Engineer: An arginine at the end of a target helix stands out at this site, because the binder meets it with both backbone and side chains. The target is methylated-DNA--protein-cysteine methyltransferase from an Acidimicrobiaceae bacterium, and the design is a 63-residue minibinder.

Target sequence: MTTSNYTMSMDTPIGRIVLESTGSELVGIQLPSPGLSSFSQSHELPLVLKSAAIQIEEYFARERKVFELPISLRGTSFQQEVWAGLIRIPYGVVVSYGELARDLGRPKTYRAVGQANARNPIPIVVPCHRVVASDGLGGYAGGLDMKLELLTLEGYHS

Starting binder: MRDYLDFPRRMFARSPARPEFEQEGNIVIVTMPLMREPDRKVMLIYEMLGDDDPRIVGIRWER

Co-folded model of the target and the binder:
Amino acid sequence: MTTSNYTMSMDTPIGRIVLESTGSELVGIQLPSPGLSSFSQSHELPLVLKSAAIQIEEYFARERKVFELPISLRGTSFQQEVWAGLIRIPYGVVVSYGELARDLGRPKTYRAVGQANARNPIPIVVPCHRVVASDGLGGYAGGLDMKLELLTLEGYHS
Amino acid sequence: MRDYLDFPRRMFARSPARPEFEQEGNIVIVTMPLMREPDRKVMLIYEMLGDDDPRIVGIRWER
């Protein structure tokens, strides 16, 4: 089945990001990375991408703490459970992989929880940056500097 | 009216947060407390396209 994703890029304090949509839902955010292709979009961007860009600008301006956007999270049932759990972590709160696993009723699965967290297709909006290892920040798809920058924005200690 | 709650109930069956489920047509709302802030709740709004094909279409928060 052929699908055409709409994309737009935007500059943020953590670098240039790319937003992806199927037309009605936000389906992805690509964090800055070497070799990231900017596919500036067609002349008609879906409303969801315009709304997402506005909300992300507000988030970085510390004017928004929650996102209200149509999103589509596709993945295994376990991945969806973990990602729904991420959404339940409030702005400015940091939890460990073990704590998230316990909150899901799966206390022995913290390693698999971490793997699902790393595969989050919509970072920032689905707050995978709010989950850390017990001995440090853990990993982050855009690198630990970006993770710390997001956490510092939200009021985590600098 | 079709009952779309079986799959969401199974998905959250292990959760100690004790989610509340509500259905209107093929829309299922799952209401759960925030972590560390149990007096605040989030609503995950699902559109059910089939019995086990949920899709989040909205997220709303209570104060």

Analyst: That is the target's Arg88, contacted by binder residues 32 to 35. Every structure and effect here is a computed prediction, with no experiment to confirm it.

Engineer: With the starting binder as the parent, what do M32P and L34S do?

Analyst: Predicted affinity decreases. Pro32 still rests against the target's Arg88, but Ser34 keeps only the leucine's contact with target Pro90 and lets go of Arg88. Either the smaller side chain or a proline in a strand could be responsible.

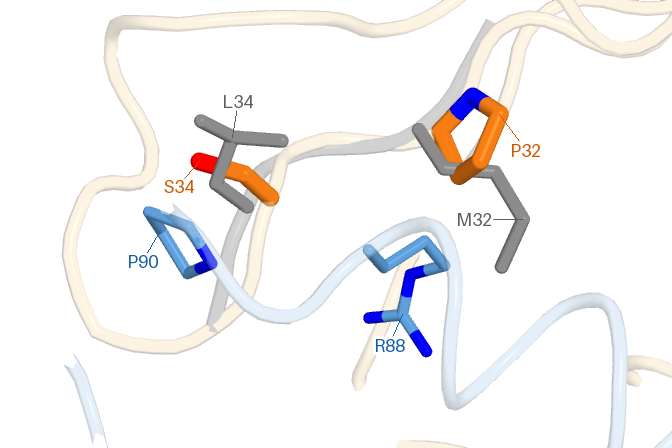
M32P and L34S beside target Arg88 and Pro90, with old side chains gray, new ones orange and target residues blue. Each close-up shows one of several predicted models, with close polar atoms joined by dashes; some don't hold up in repeat predictions, and the text doesn't count them.

Engineer: What about R14Q with M32D?

Analyst: Predicted affinity holds level, so the parent stays. Gln14 removes a positive charge near the target's Arg106, and Asp32 forms a salt bridge with Arg88. Lost contacts from the binder's Phe12 and Pro16 may offset the better charge match.

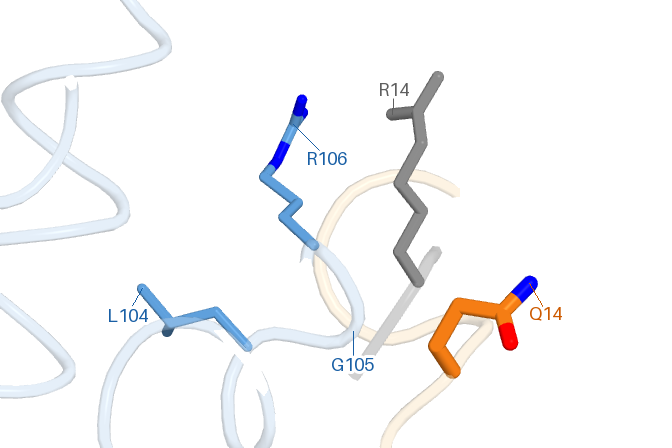
R14Q near target Leu104, Gly105 and Arg106.

Engineer: And R55V with W61Y, both on the fourth strand?

Analyst: Predicted affinity increases, and this mutant becomes the parent. Arg55 pairs with the target's Glu25 but sits near its like-charged Arg74, whereas valine lies against target residues 72 to 74. Tyr61 keeps the tryptophan's contacts with target Val66 and Glu68 and adds a backbone hydrogen bond to Glu68. Either mutation could account for the gain.

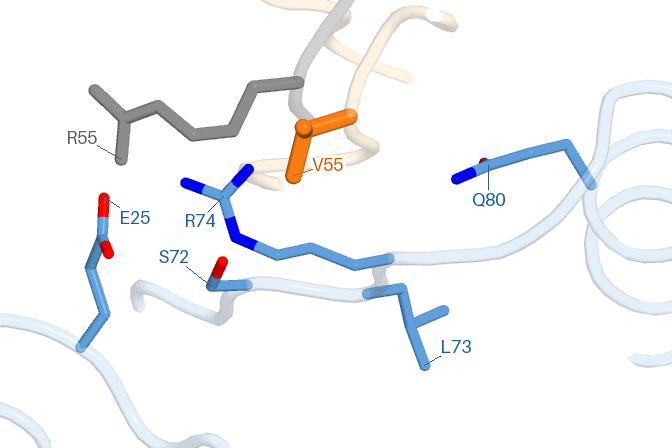
R55V among target Glu25, Ser72, Leu73 and Arg74.

Engineer: How does Y46P fare?

Analyst: It decreases predicted affinity. Tyr46 only grazes the target's Gln80 and Ala84, and proline makes no lasting contact. The binder's Met11 and Asp53 lose packing too, so proline may distort the third strand and its surroundings.

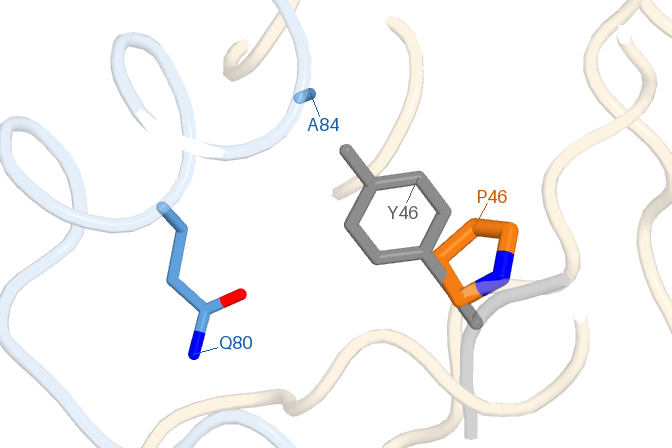
Y46P opposite target Gln80 and Ala84.

Engineer: What happens with R14Y and M35V?

Analyst: Predicted affinity hardly moves, and neither is kept. Tyr14 stays on the target's Gly105 but leaves Arg106. Val35 trades target Val95 and Asp103 for Ile89, while preserving the backbone hydrogen bond with Arg88.

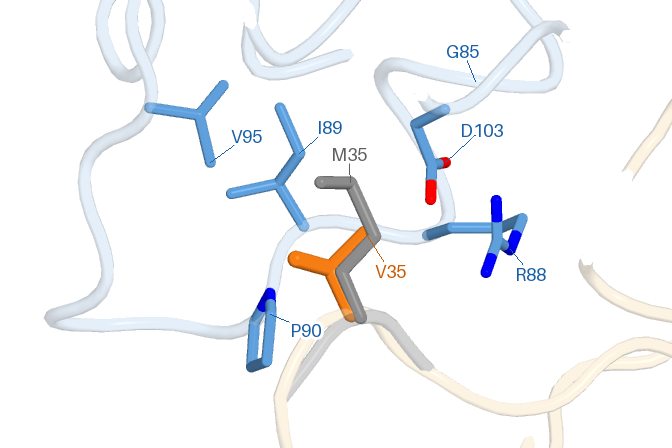
M35V with target Arg88, Ile89, Val95 and Asp103.

Engineer: And L44Y with Y46E, on the third strand?

Analyst: Predicted affinity decreases sharply. Leu44 sits on the target's Ala84 and Ile87. Tyrosine keeps both, reaches Arg88 and hydrogen bonds to the Ala84 backbone, while the binder's Glu46 has no stable partner. Extra bulk or charge may suit this nonpolar patch poorly, but the two effects cannot be separated.

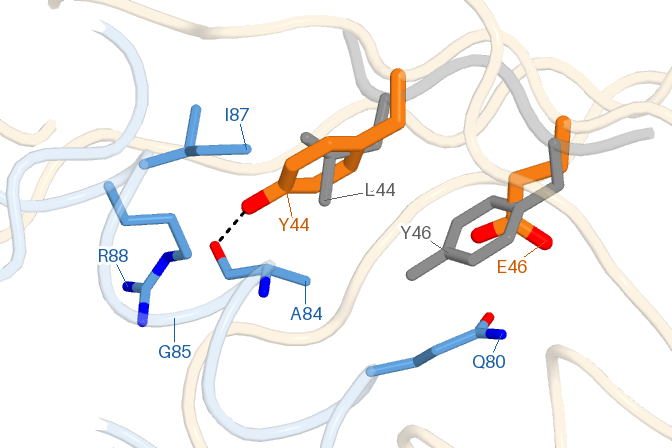
L44Y and Y46E facing target Gln80, Ala84, Ile87 and Arg88.

Engineer: What do A17R and M35W give?

Analyst: A decrease in predicted affinity. Arg17 gains a salt bridge with the target's Asp103 but brings positive charge near Arg88, which alanine merely brushes. Trp35 adds target Ile89 and Glu99 to the methionine's contacts. Repulsion, or losses at the binder's Asp53 and Val55, may outweigh those gains.

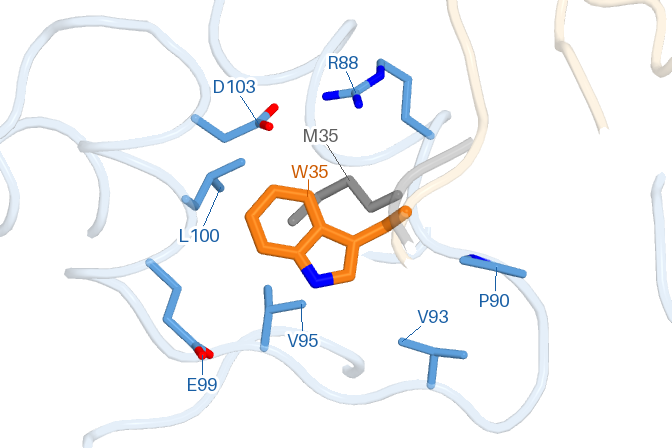
M35W amid target Arg88, Val95, Glu99 and Asp103.

Engineer: What about L49Q?

Analyst: Predicted affinity is essentially unchanged, and the parent stands. Both side chains only skim the target's Arg74, so little seems to depend on them.

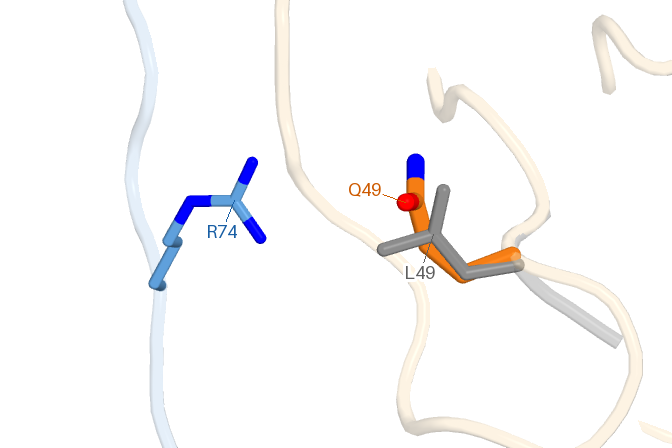
L49Q next to target Arg74.

Engineer: And V57I with R60Q?

Analyst: The mutant is about even with the parent in predicted affinity and is set aside. Position 57 bonds backbone to backbone with the target's Ile71, which either residue can do. Position 60 remains at the fringe of target Glu68.

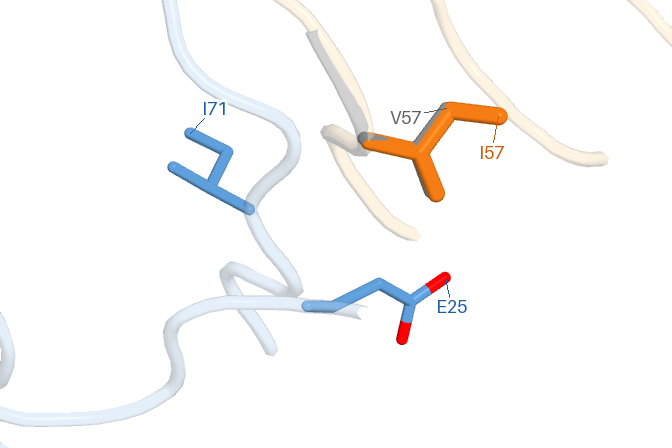
V57I near target Glu25 and Ile71.

Engineer: How about the loop mutations L34K and R36H?

Analyst: Together they decrease predicted affinity. Lys34 holds the target's Pro90 but loses Arg88, as serine does. His36 stays on target Val93, but the salt bridge to Glu99 becomes a hydrogen bond. Both losses plausibly matter.

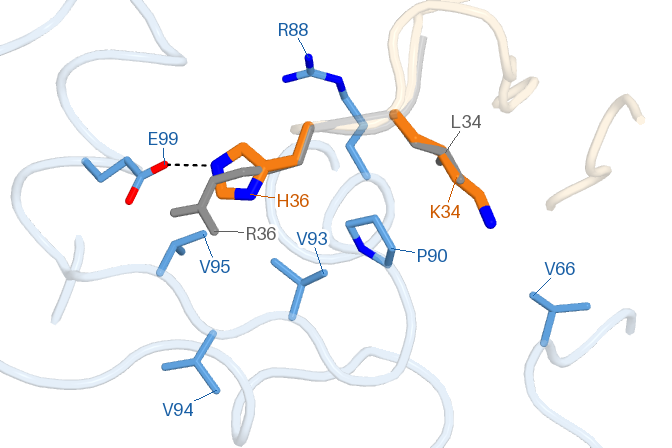
L34K and R36H with target Arg88, Pro90, Val93 and Glu99.

Engineer: What follows from L44R with R60M?

Analyst: A large decrease in predicted affinity. Arg44 hydrogen bonds to the backbone of the target's Ala84 but gives up Ile87, while position 60 still scarcely reaches target Glu68. Since position 60 accepts glutamine in another mutant, a charge on the nonpolar patch is the likelier cause.

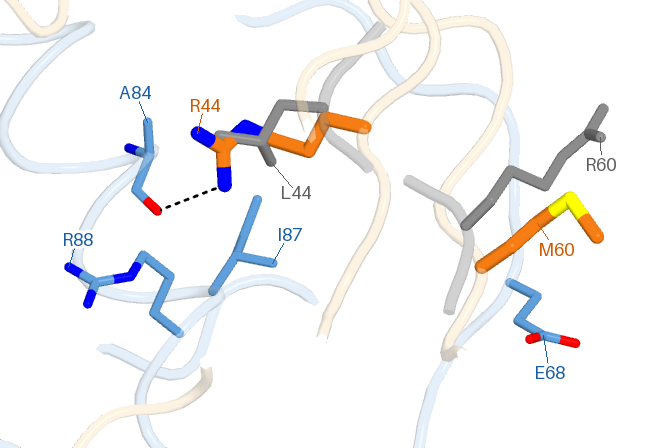
L44R and R60M with target Glu68, Ala84, Ile87 and Arg88.

Engineer: And L44I alone?

Analyst: Predicted affinity increases, making this the parent. Isoleucine touches the same target residues as leucine, Ala84 and Ile87, and contacts elsewhere are both gained and lost, so they offer no clear explanation. Its branching near the backbone may suit the strand better.

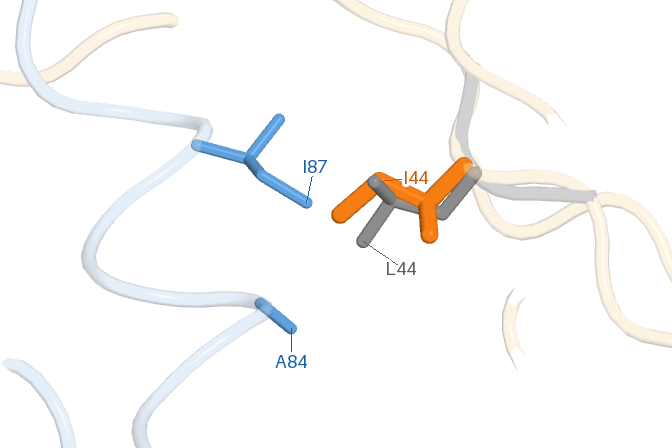
L44I against target Ala84 and Ile87.

Engineer: What do R36K and Y46F do?

Analyst: They increase predicted affinity, and both pass into the parent. Lys36 retains the target's Val93 and the Glu99 salt bridge, though not the hydrogen bond to Val94's backbone. Phe46 touches as lightly as tyrosine. Meanwhile the binder's Ile56 gains packing on target Trp83 and Ile87, which may be the benefit, though neither mutation can be credited alone.

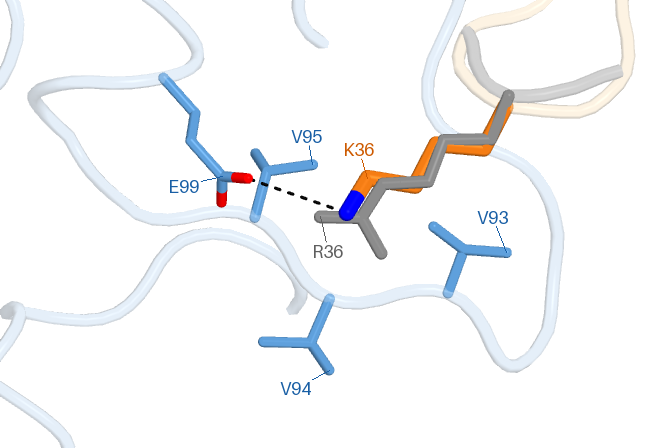
R36K beside target Val93, Val94, Val95 and Glu99.

Engineer: What about I56W?

Analyst: Predicted affinity decreases steeply. Ile56 nestles among the target's Leu73, Gln80, Trp83, Ala84 and Ile87. Tryptophan reaches most of these, but the backbone pairing with Leu73 disappears, and the binder's Ile44 comes off target Ile87. The ring is probably too large for the space.

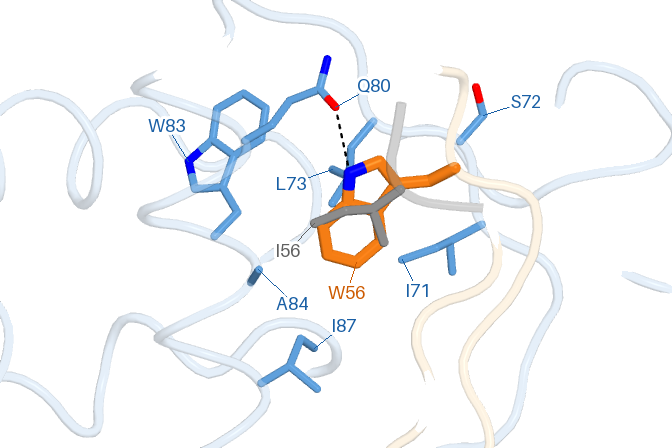
I56W among target Ile71, Leu73, Gln80, Trp83, Ala84 and Ile87.

Engineer: And the charge reversal E37R?

Analyst: It leaves predicted affinity much as it is, so Glu37 stays. Either side chain leans on the target's Pro90 without a salt bridge, suggesting that charge matters little here.

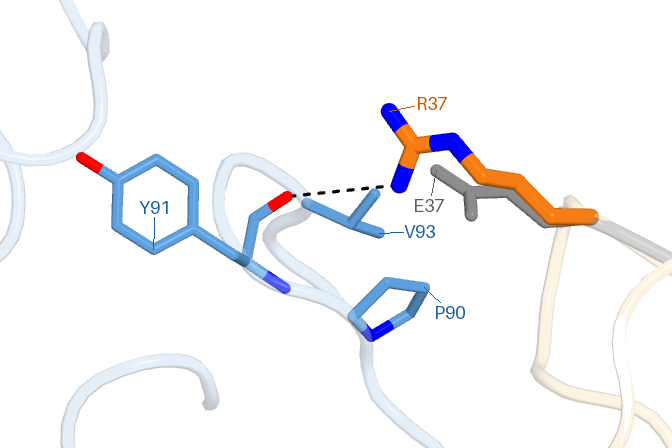
E37R near target Pro90, Tyr91 and Val93.

Engineer: How does K36G with I56L compare?

Analyst: Its predicted affinity decreases. Gly36 forfeits the target's Val93 and the Glu99 salt bridge. Leu56 keeps the backbone hydrogen bonds, but exchanges packing on target Gln80 and Trp83 for Ile71. The cost could come from either site.

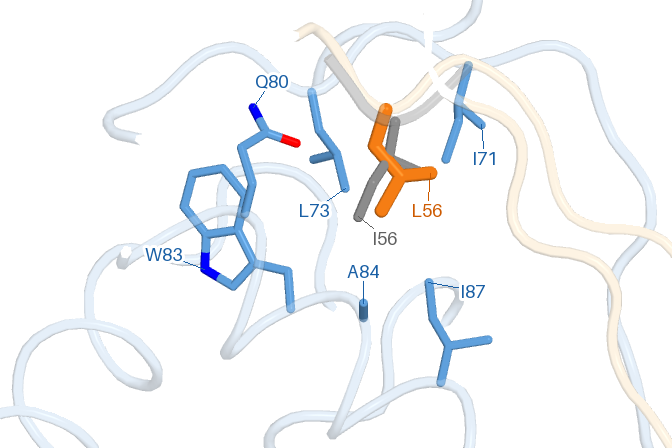
I56L with target Ile71, Leu73, Gln80, Trp83 and Ile87.

Engineer: And I56N with Y61M?

Analyst: Here predicted affinity decreases greatly. Asn56 abandons the isoleucine's pocket and hydrogen bonds to the target's Glu25, while Met61 keeps target Val66 but loses Glu68. The binder sits differently, perhaps because a polar residue cannot anchor it in that nonpolar pocket.

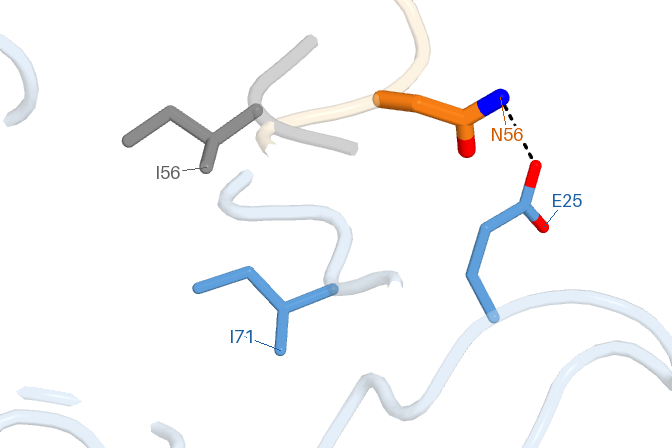
I56N near target Glu25 and Ile71, with the parent overlaid on the mutant's pose.

Engineer: What does M43H do?

Analyst: There is no real change in predicted affinity, and the parent remains. Neither residue engages the target consistently, so this position probably faces away.

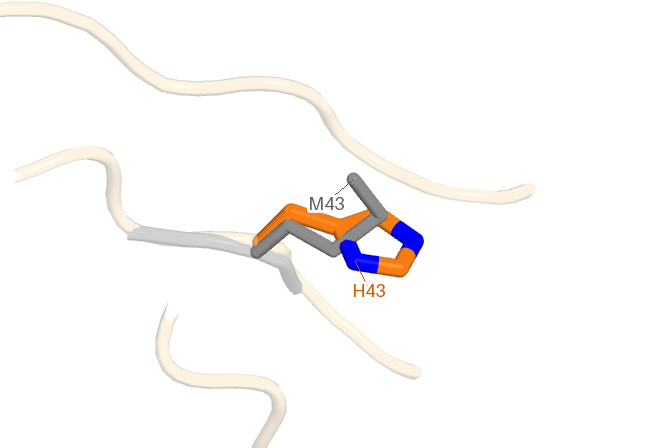
M43H, with no target residue close enough to show.

Engineer: And F12I with I59T?

Analyst: Predicted affinity decreases. Ile12 loses the phenylalanine's contact with the target's Ala84. Thr59 keeps target Ile87 and hydrogen bonds to the Phe67 backbone, but no longer meets Ile71. Reduced nonpolar packing at either position could explain it.

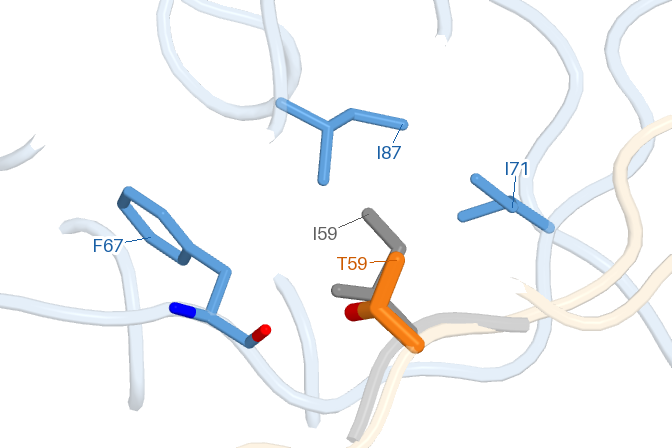
I59T beside target Phe67, Ile71 and Ile87.

Engineer: Which design is best overall?

Analyst: The parent carrying R36K, L44I, Y46F, R55V and W61Y. Its predicted affinity is far above that of the start, and its interface is modelled with confidence.

Final binder: MRDYLDFPRRMFARSPARPEFEQEGNIVIVTMPLMKEPDRKVMIIFEMLGDDDPVIVGIRYER

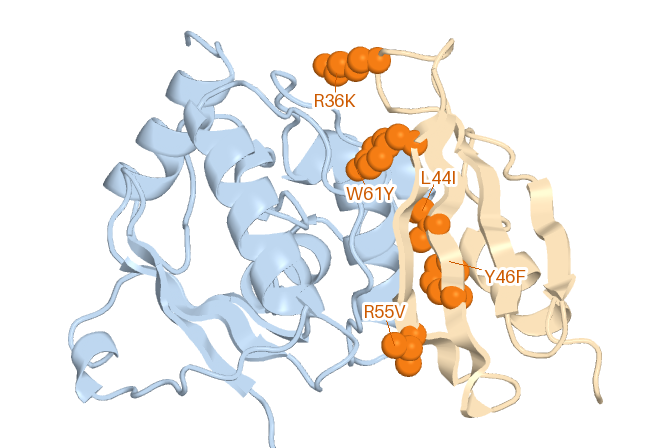
The final complex, with the target pale blue, the binder pale orange and the mutated side chains as orange spheres.

Engineer: So what does this target want from a binder?

Analyst: The predictions favor compact nonpolar side chains around the target's Ala84 and Ile87, with isoleucine at binder positions 44 and 56, and probably 59. They favor keeping the backbone hydrogen bonds from binder positions 35, 56 and 57 to target Arg88, Leu73 and Ile71, respectively.

With less certainty, since the evidence comes from paired mutations, they favor leucine at binder position 34 against the target's Arg88, a positive residue at 36 for its Glu99, valine at 55, and aromatic rings at 12, 46 and 61.

They disfavor proline in the third strand and very bulky or polar residues at 44 and 56. At those two positions, every mutant that brings in such a side chain gains a hydrogen bond and still loses much predicted affinity.